Side-chain replacements in a minibinder against a DUF2267 protein

The binder covers a mostly helical surface on a DUF2267 domain-containing protein from Roseobacteraceae, where aromatic and aliphatic side chains lie among charged ones. It is a minibinder of 66 residues, and it meets this surface with two helices and the loop between them.

The target sequence is: MSETGLENFDRTLHKTNDWLNDIGDAIGPDKQRQFHALRSVLWALRDRLMIEEAFHLASHLPTLVRGIFWEDYRPAGKPDVFRSREEFLQRVSGALEGAPPMDPEEAARAVFAAMDRHVSGGEMEQVIHLVPEEVRELFPQR

The starting binder is: DDDDEEEIAEEIDRIMRRFRPVKRMDFVDEGDFEEELERRVEVYEQLGEELEEIFNEKLGEEEEEQ

Modelled complex:
Amino acid sequence: MSETGLENFDRTLHKTNDWLNDIGDAIGPDKQRQFHALRSVLWALRDRLMIEEAFHLASHLPTLVRGIFWEDYRPAGKPDVFRSREEFLQRVSGALEGAPPMDPEEAARAVFAAMDRHVSGGEMEQVIHLVPEEVRELFPQR
Amino acid sequence: DDDDEEEIAEEIDRIMRRFRPVKRMDFVDEGDFEEELERRVEVYEQLGEELEEIFNEKLGEEEEEQ
Repeated sequence: MSETGLENFDRTLHKTNDWLNDIGDAIGPDKQRQFHALRSVLWALRDRLMIEEAFHLASHLPTLVRGIFWEDYRPAGKPDVFRSREEFLQRVSGALEGAPPMDPEEAARAVFAAMDRHVSGGEMEQVIHLVPEEVRELFPQR
Repeated sequence: DDDDEEEIAEEIDRIMRRFRPVKRMDFVDEGDFEEELERRVEVYEQLGEELEEIFNEKLGEEEEEQ
């Protein structure tokens, strides 16, 4: 039974678990698969954005998700300029290194659906306009 | 503008080098996953806080009254 003195940490973990559960609706109940899908897709998206755009997106993420978003960030050479869906999904696959095999398109759609549910519609519209048109098709229709 | 992004990128890279040695969260037994995430909360929060401080300082977005 957890201590009640960590109410802020409990809320942060609860919010992250809400994202993971939403991702699980698409890829199943394994929390580690859900986490690796989340991290890999966020990293691929982050690396496609200019630094200021990445900061803007990060400001709308819950604290723990934001830390995951920034983990291992290498600003040199960003954004990774590409236009195709296949190149985006290759980045997701690369970030899934070491995980059991996972379909990167399934991961991307699951994570973007979770983002759509937790990030306001105005903020999601801004994110969608920052990615190539072929990547936008991976986001849920509004 | 573009020059500001390069300057910010250098500062970000300096911070990321300090955090890069922290081992990435990998696959663990299912029962340990949430405990591992709990142990990383403070590190993730510190990383986010330091990055936001640099970003805010470079853009001067906040006014301080004291």

All structures here are predicted, and each effect comes from comparing computed interfaces rather than from measurement. Every step modifies the best design so far, called the reference, and is judged against it.

The first step puts aspartate in place of Glu5, lysine in place of Arg20 and histidine in place of Phe33. In the first helix, Glu5 lies near the like-charged target Glu52, and Arg20 forms a salt bridge with target Asp72. In the second, Phe33 rests against target Lys31, Gln32 and Phe35. The variant is a poorer predicted binder. It cannot be placed reliably on the target, so its contacts offer no explanation.

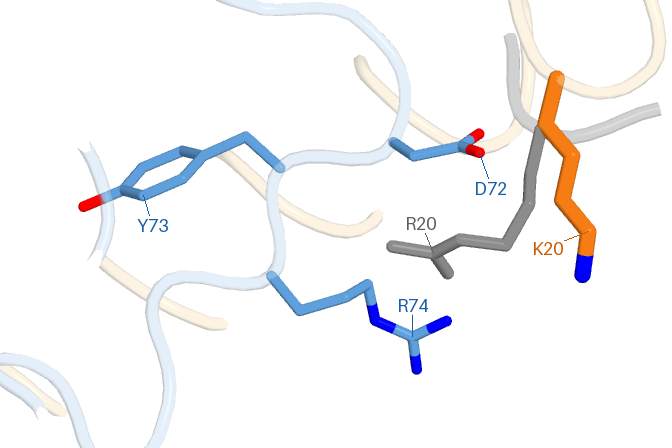
Lysine in place of Arg20 near target Asp72, Tyr73 and Arg74, with the old side chain gray, the new one orange and target residues blue. Throughout, dashed lines are the polar contacts of just the one model drawn; the text follows the consensus of the predictions, so the two can differ.

Next comes arginine in place of Leu37, a second-helix residue that touches target Leu64. This replacement is predicted to be harmful. No dependable arrangement of the complex emerges, but a charged group plausibly suits this nonpolar neighbour less well than leucine does.

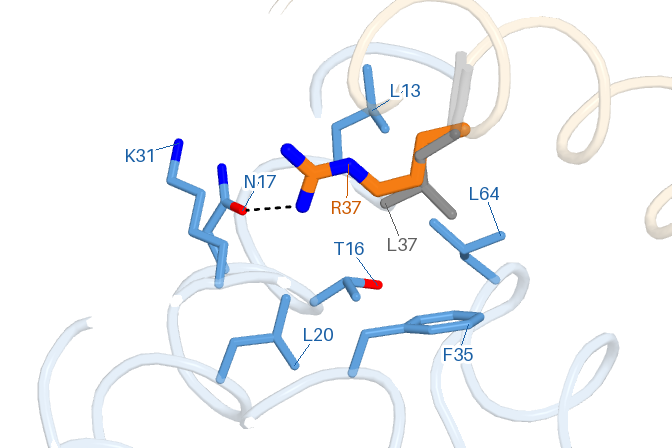
Arginine in place of Leu37, with target residues including Leu13, Phe35 and Leu64.

Phenylalanine in place of Ile12 alters the first helix where it meets target Phe55, Tyr73 and Pro75. The result is a much poorer predicted binder. Its position on the target is uncertain, although a rigid ring may simply be too bulky for the space that isoleucine fills.

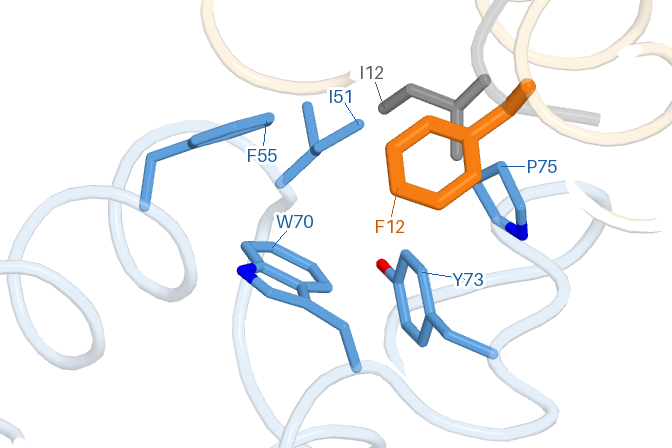
Phenylalanine in place of Ile12, among target Ile51, Phe55, Trp70, Tyr73 and Pro75.

The following step combines leucine in place of Phe27 with asparagine in place of Leu51. From the loop, Phe27 reaches target Gln32, His36, Ala99 and Pro100, while Leu51 in the second helix lies against target Phe55 and Trp70. Together they are predicted to be very harmful. The new contacts are unresolved, and either the lost ring or a polar amide facing aromatic residues could be responsible.

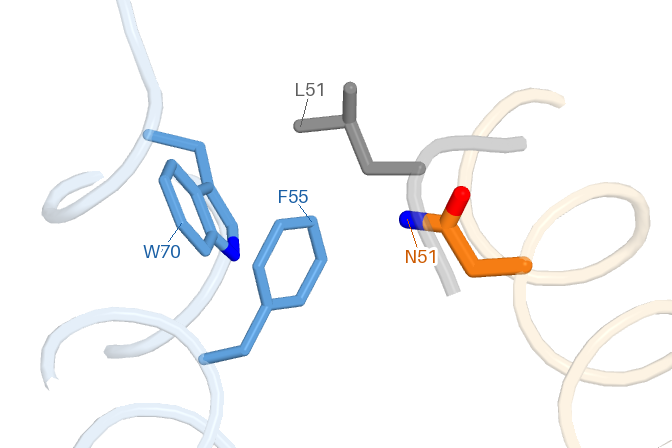
Asparagine in place of Leu51, overlaid on the reference pose beside target Phe55 and Trp70.

Another variant has phenylalanine in place of Ala9, aspartate in place of Glu52 and leucine in place of the binder's Phe55. Ala9, in the first helix, touches target Pro75. In the second, binder Glu52 grazes target Phe55 and Arg66, and binder Phe55 meets target Glu52 and Phe55. It proves a poorer predicted binder, with no well-defined placement. Crowding at the proline and the loss of an aromatic pairing are both possible causes.

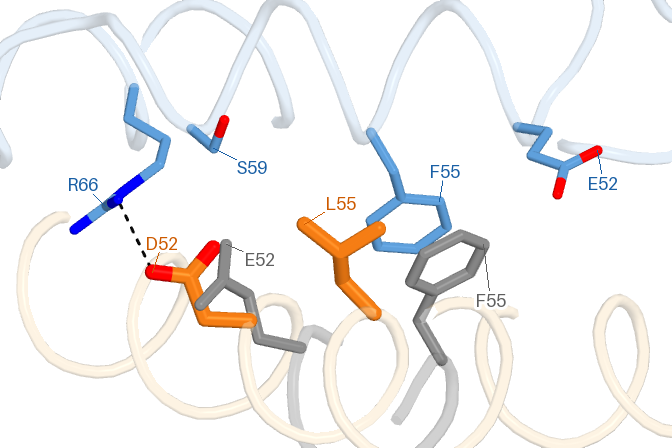
Leucine in place of binder Phe55 and aspartate in place of binder Glu52, with target Glu52, Phe55, Ser59 and Arg66.

With the starting design still the reference, valine goes in place of Phe27, aspartate in place of Glu34 and aspartate in place of Tyr44. Phe27 lies between target His36 and Pro100, and Glu34 only brushes target Asn17. Tyr44, midway along the second helix, covers target Leu64, Gly67 and Ile68 and hydrogen-bonds to target Glu71. The predicted harm is large. The complex is too uncertain to inspect, but aspartate at 44 would remove a broad ring and bring negative charge toward that glutamate.

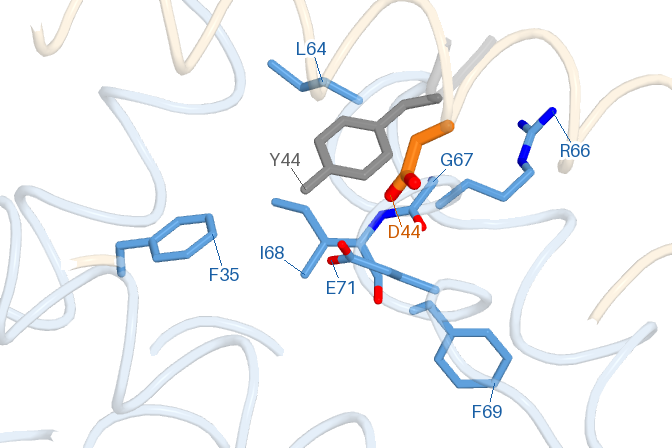
Aspartate in place of Tyr44, overlaid on the reference pose near target Leu64, Gly67, Ile68 and Glu71.

Methionine in place of Glu45 changes a second-helix residue that touches target Thr63. This variant is a better predicted binder and becomes the reference. Met45 keeps the threonine contact and extends to target Asn8, Phe9 and Thr12, suggesting that a flexible, uncharged chain suits this patch better than a carboxylate. Elsewhere, binder Leu59 gains contact with target Glu52 and Phe55, while binder Leu37 leaves target Leu64.

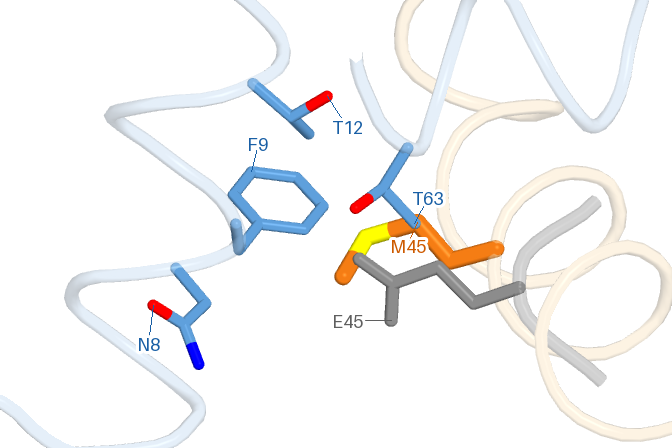
Methionine in place of Glu45, with target Asn8, Phe9, Thr12 and Thr63.

Further along that helix, the next step sets methionine in place of Leu51 and tyrosine in place of Lys58. Leu51 now touches target Trp70, whereas Lys58 has no consistent partner. The pair is predicted to be helpful, and both are carried forward. Met51 spans target Phe55 and Trp70, while Tyr58 makes no lasting contact. Methionine's ability to adapt to aromatic faces may explain the gain, though its effect is not isolated.

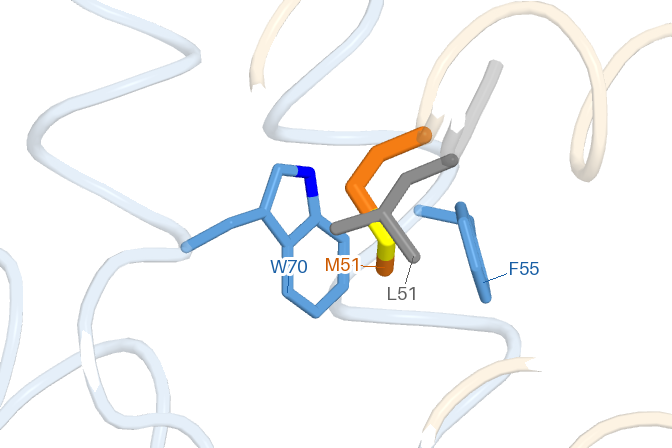
Methionine in place of Leu51, beside target Phe55 and Trp70.

Arginine in place of binder Glu52 reverses the charge of a residue that now touches target Ser59 and forms a salt bridge with target Arg66. The change is predicted to be harmless but brings no gain, so the reference stands. Arg52 still lies against target Arg66 despite their like charges, which suggests that the salt bridge contributes little.

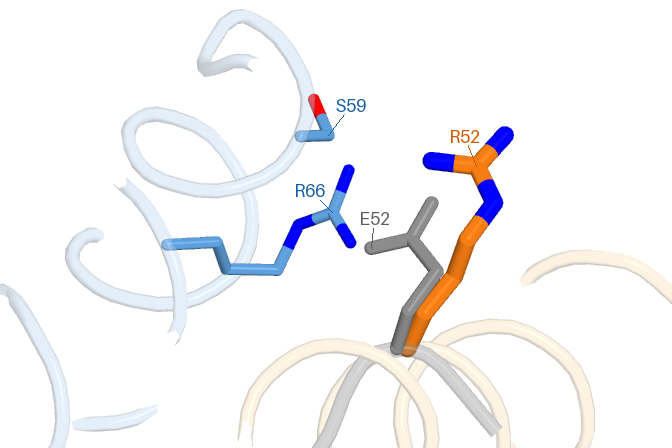
Arginine in place of binder Glu52, with target Ser59 and Arg66.

Lysine then goes in place of both Asp26 and Leu47. Asp26, in the loop, skims target Gln32 and His36, and Leu47, in the second helix, sits against target Gly67, Trp70 and Glu71. A poorer predicted binder results. Lys26 only grazes target Gln32, and Lys47 keeps the glycine and tryptophan contacts but loses the glutamate, despite its opposite charge. This site may prefer a nonpolar side chain, although either lysine could be the cause.

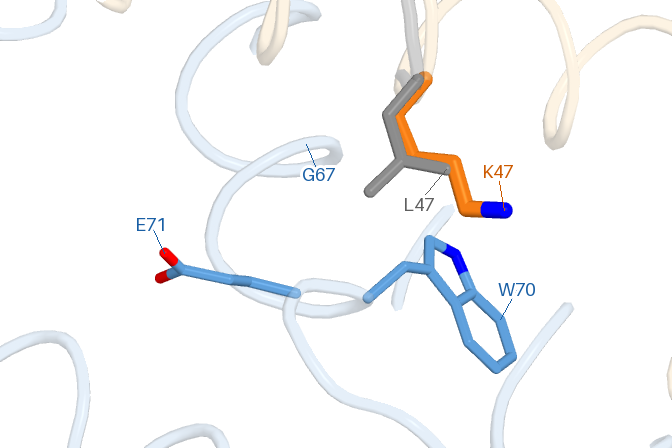
Lysine in place of Leu47, with target Gly67, Trp70 and Glu71.

The next variant carries asparagine in place of Phe27, tyrosine in place of Phe33 and glutamine in place of Leu47. In the reference, Phe27 meets target Gln32, Ala99 and Pro100; Phe33 meets target Lys31, Gln32 and Phe35; and Leu47 meets target Gly67, Trp70 and Glu71. The combination is predicted to be strongly harmful. Asn27 has no stable contact, Gln47 retains only glancing ones, and Tyr33 exchanges target Gln32 for Leu20. The backbone hydrogen bond from binder Met25 to target Arg39 also disappears. Lost nonpolar contact probably outweighs a new salt bridge between binder Asp26 and that arginine.

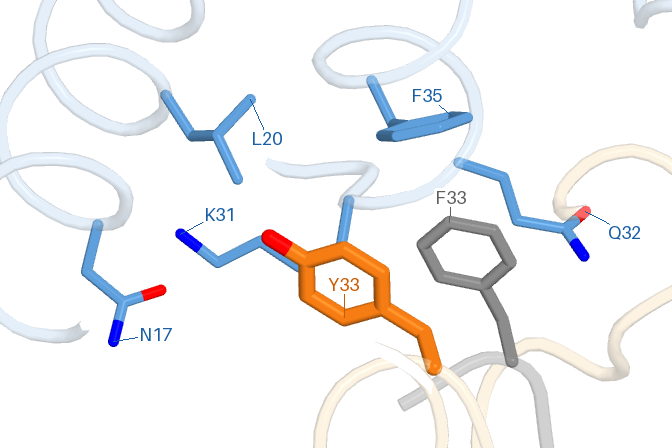
Tyrosine in place of Phe33, with target Asn17, Leu20, Lys31, Gln32 and Phe35.

Asparagine in place of Asp26 is then joined by leucine in place of both Phe33 and binder Phe55. Asp26 is marginal to the interface, Phe33 lies on target Lys31, Gln32 and Phe35, and binder Phe55 now touches target Phe55, His56 and Ser59. This is a far poorer predicted binder. Asn26 stays marginal, Leu33 no longer reaches target Phe35, and Leu55 keeps only target Phe55. Both leucines cover less of the target than the rings did, so hydrophobicity alone seems insufficient at one or both sites.

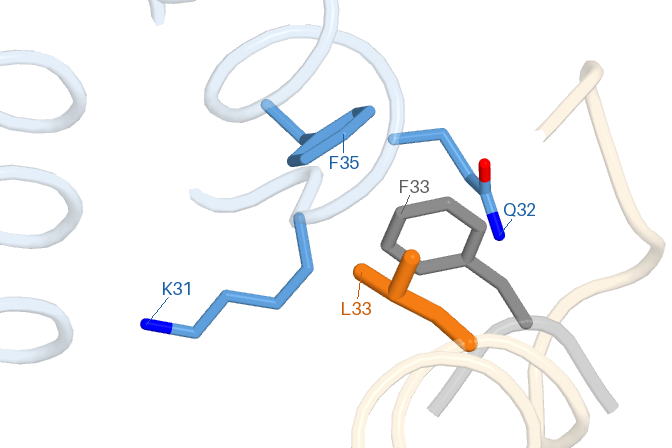
Leucine in place of Phe33, with target Lys31, Gln32 and Phe35.

A further step introduces valine in place of Ala9, tryptophan in place of Phe27 and tyrosine in place of binder Phe55. On the target, the old residues respectively touch Pro75; Gln32, Ala99 and Pro100; and Phe55, His56 and Ser59. The replacements are predicted to be helpful, and all three enter the reference. Each keeps those partners, while Trp27 adds target Arg33 and His36, and Tyr55 adds a hydrogen bond to target His56. The broader ring and the hydroxyl are plausible contributors, but none of the three can be credited separately.

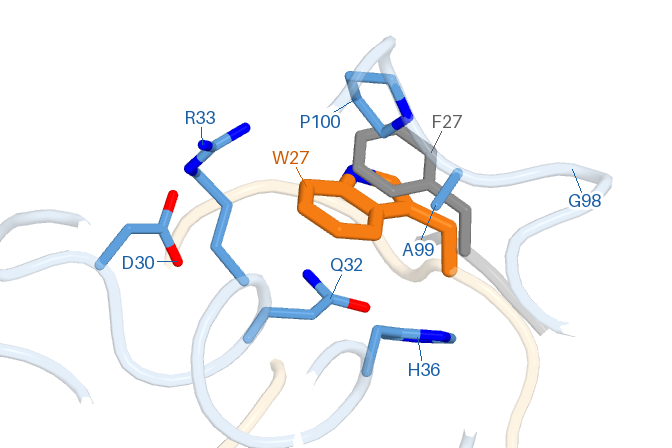
Tryptophan in place of Phe27, with target residues including Gln32, Arg33, His36, Ala99 and Pro100.

Valine in place of Met16 comes with aspartate in place of binder Glu52. Met16, in the first helix, now touches target Trp70, and Glu52 contacts target Ser59 and pairs with target Arg66. The variant is a poorer predicted binder and is set aside. Val16 touches target Asp72 instead of the tryptophan, and Asp52 meets the arginine without a salt bridge. Since arginine at 52 also gives up that bridge and is tolerated, the shorter side chain at 16 is the likelier cause, though aspartate is not excluded.

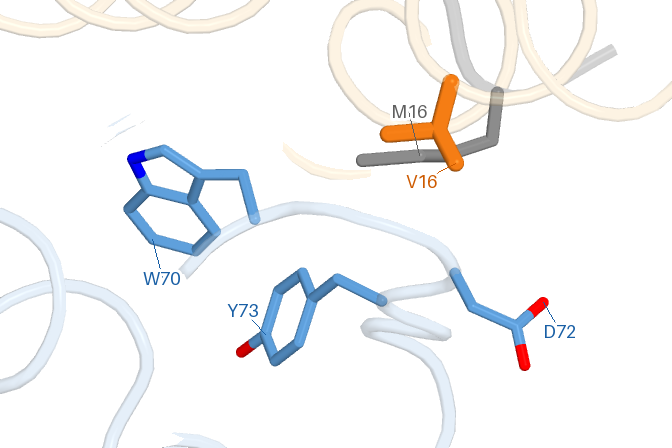
Valine in place of Met16, with target Trp70, Asp72 and Tyr73.

Glutamine in place of Met51 and leucine in place of Ile54 alter second-helix residues that both touch target Phe55, with Met51 also on target Trp70. Severe harm is predicted. Both new residues keep these partners, and Gln51 adds target Arg66, while binder Glu52 leaves target Ser59, so the contacts explain little. Burying a polar amide against aromatic rings may be costly, which would also fit the earlier asparagine at 51.

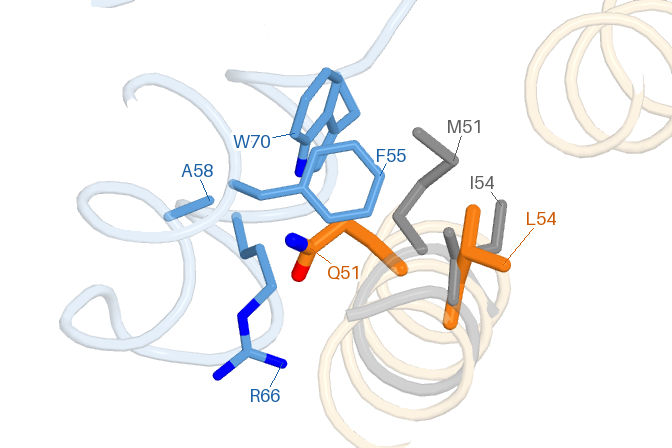
Glutamine in place of Met51 and leucine in place of Ile54, with target Phe55, Ala58, Arg66 and Trp70.

Valine in place of Asp26 is paired with alanine in place of Glu38. Asp26 lightly brushes target Gln32 and His36, and Glu38, in the second helix, now has no persistent contact. The outcome is a better predicted binder, and both replacements are kept. The contacts are essentially unchanged and do not account for the gain. Removing negative charge from a very acidic binder may help, as may alanine's preference for helices.

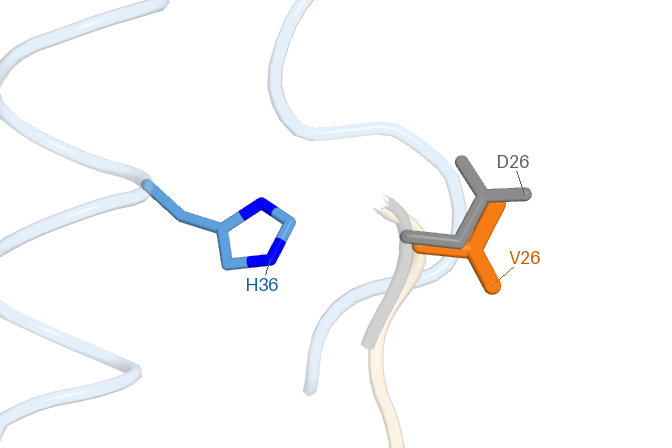
Valine in place of Asp26, beside target His36.

This design is the best overall. It is a far better predicted binder than the start, and its interface is modelled with confidence. It carries Val9, Val26, Trp27, Ala38, Met45, Met51, Tyr55 and Tyr58.

Its sequence is: DDDDEEEIVEEIDRIMRRFRPVKRMVWVDEGDFEEELARRVEVYMQLGEEMEEIYNEYLGEEEEEQ

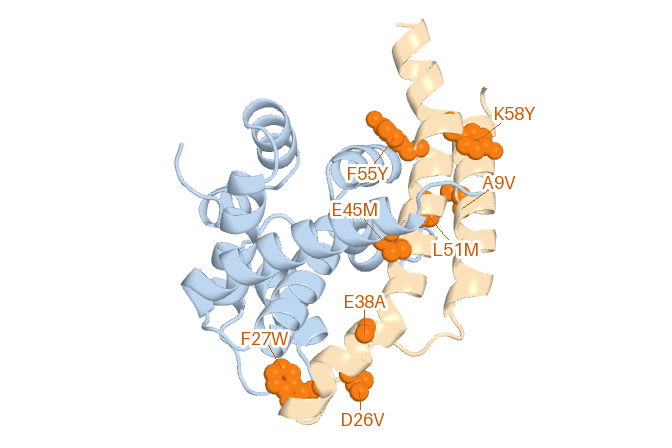
The whole final complex, with the target pale blue, the binder pale orange and side chains that differ from the start as orange spheres.

Against this target, the predictions favor well-fitted nonpolar side chains around target Phe55 and Trp70, supplied by binder Ile12, Met16, Leu47, Met51 and Ile54. They also favor methionine at binder position 45, facing target Phe9, Thr12, Thr63 and Leu64, the only gain traced to a single replacement. Aromatic binder residues carry much of the remaining interface: Trp27 between target His36 and Pro100, Phe33 on target Phe35, and Tyr44 and Tyr55 with hydrogen bonds to target Glu71 and His56, respectively. The binder's loop adds backbone hydrogen bonds to target Gln32 and Arg39, and its Arg24 pairs with target Asp72, though no step tests these directly.

The predictions most directly disfavor phenylalanine at binder position 12 and arginine at 37. With less certainty, because the replacements come in groups, they disfavor losing the rings at 27, 44 and 55, exchanging Phe33, shortening Met16, and placing polar side chains at 47 or 51. The acidic residues at 26, 38 and 52 appear dispensable, so predicted binding seems to depend more on the size and shape of the nonpolar side chains than on these charges.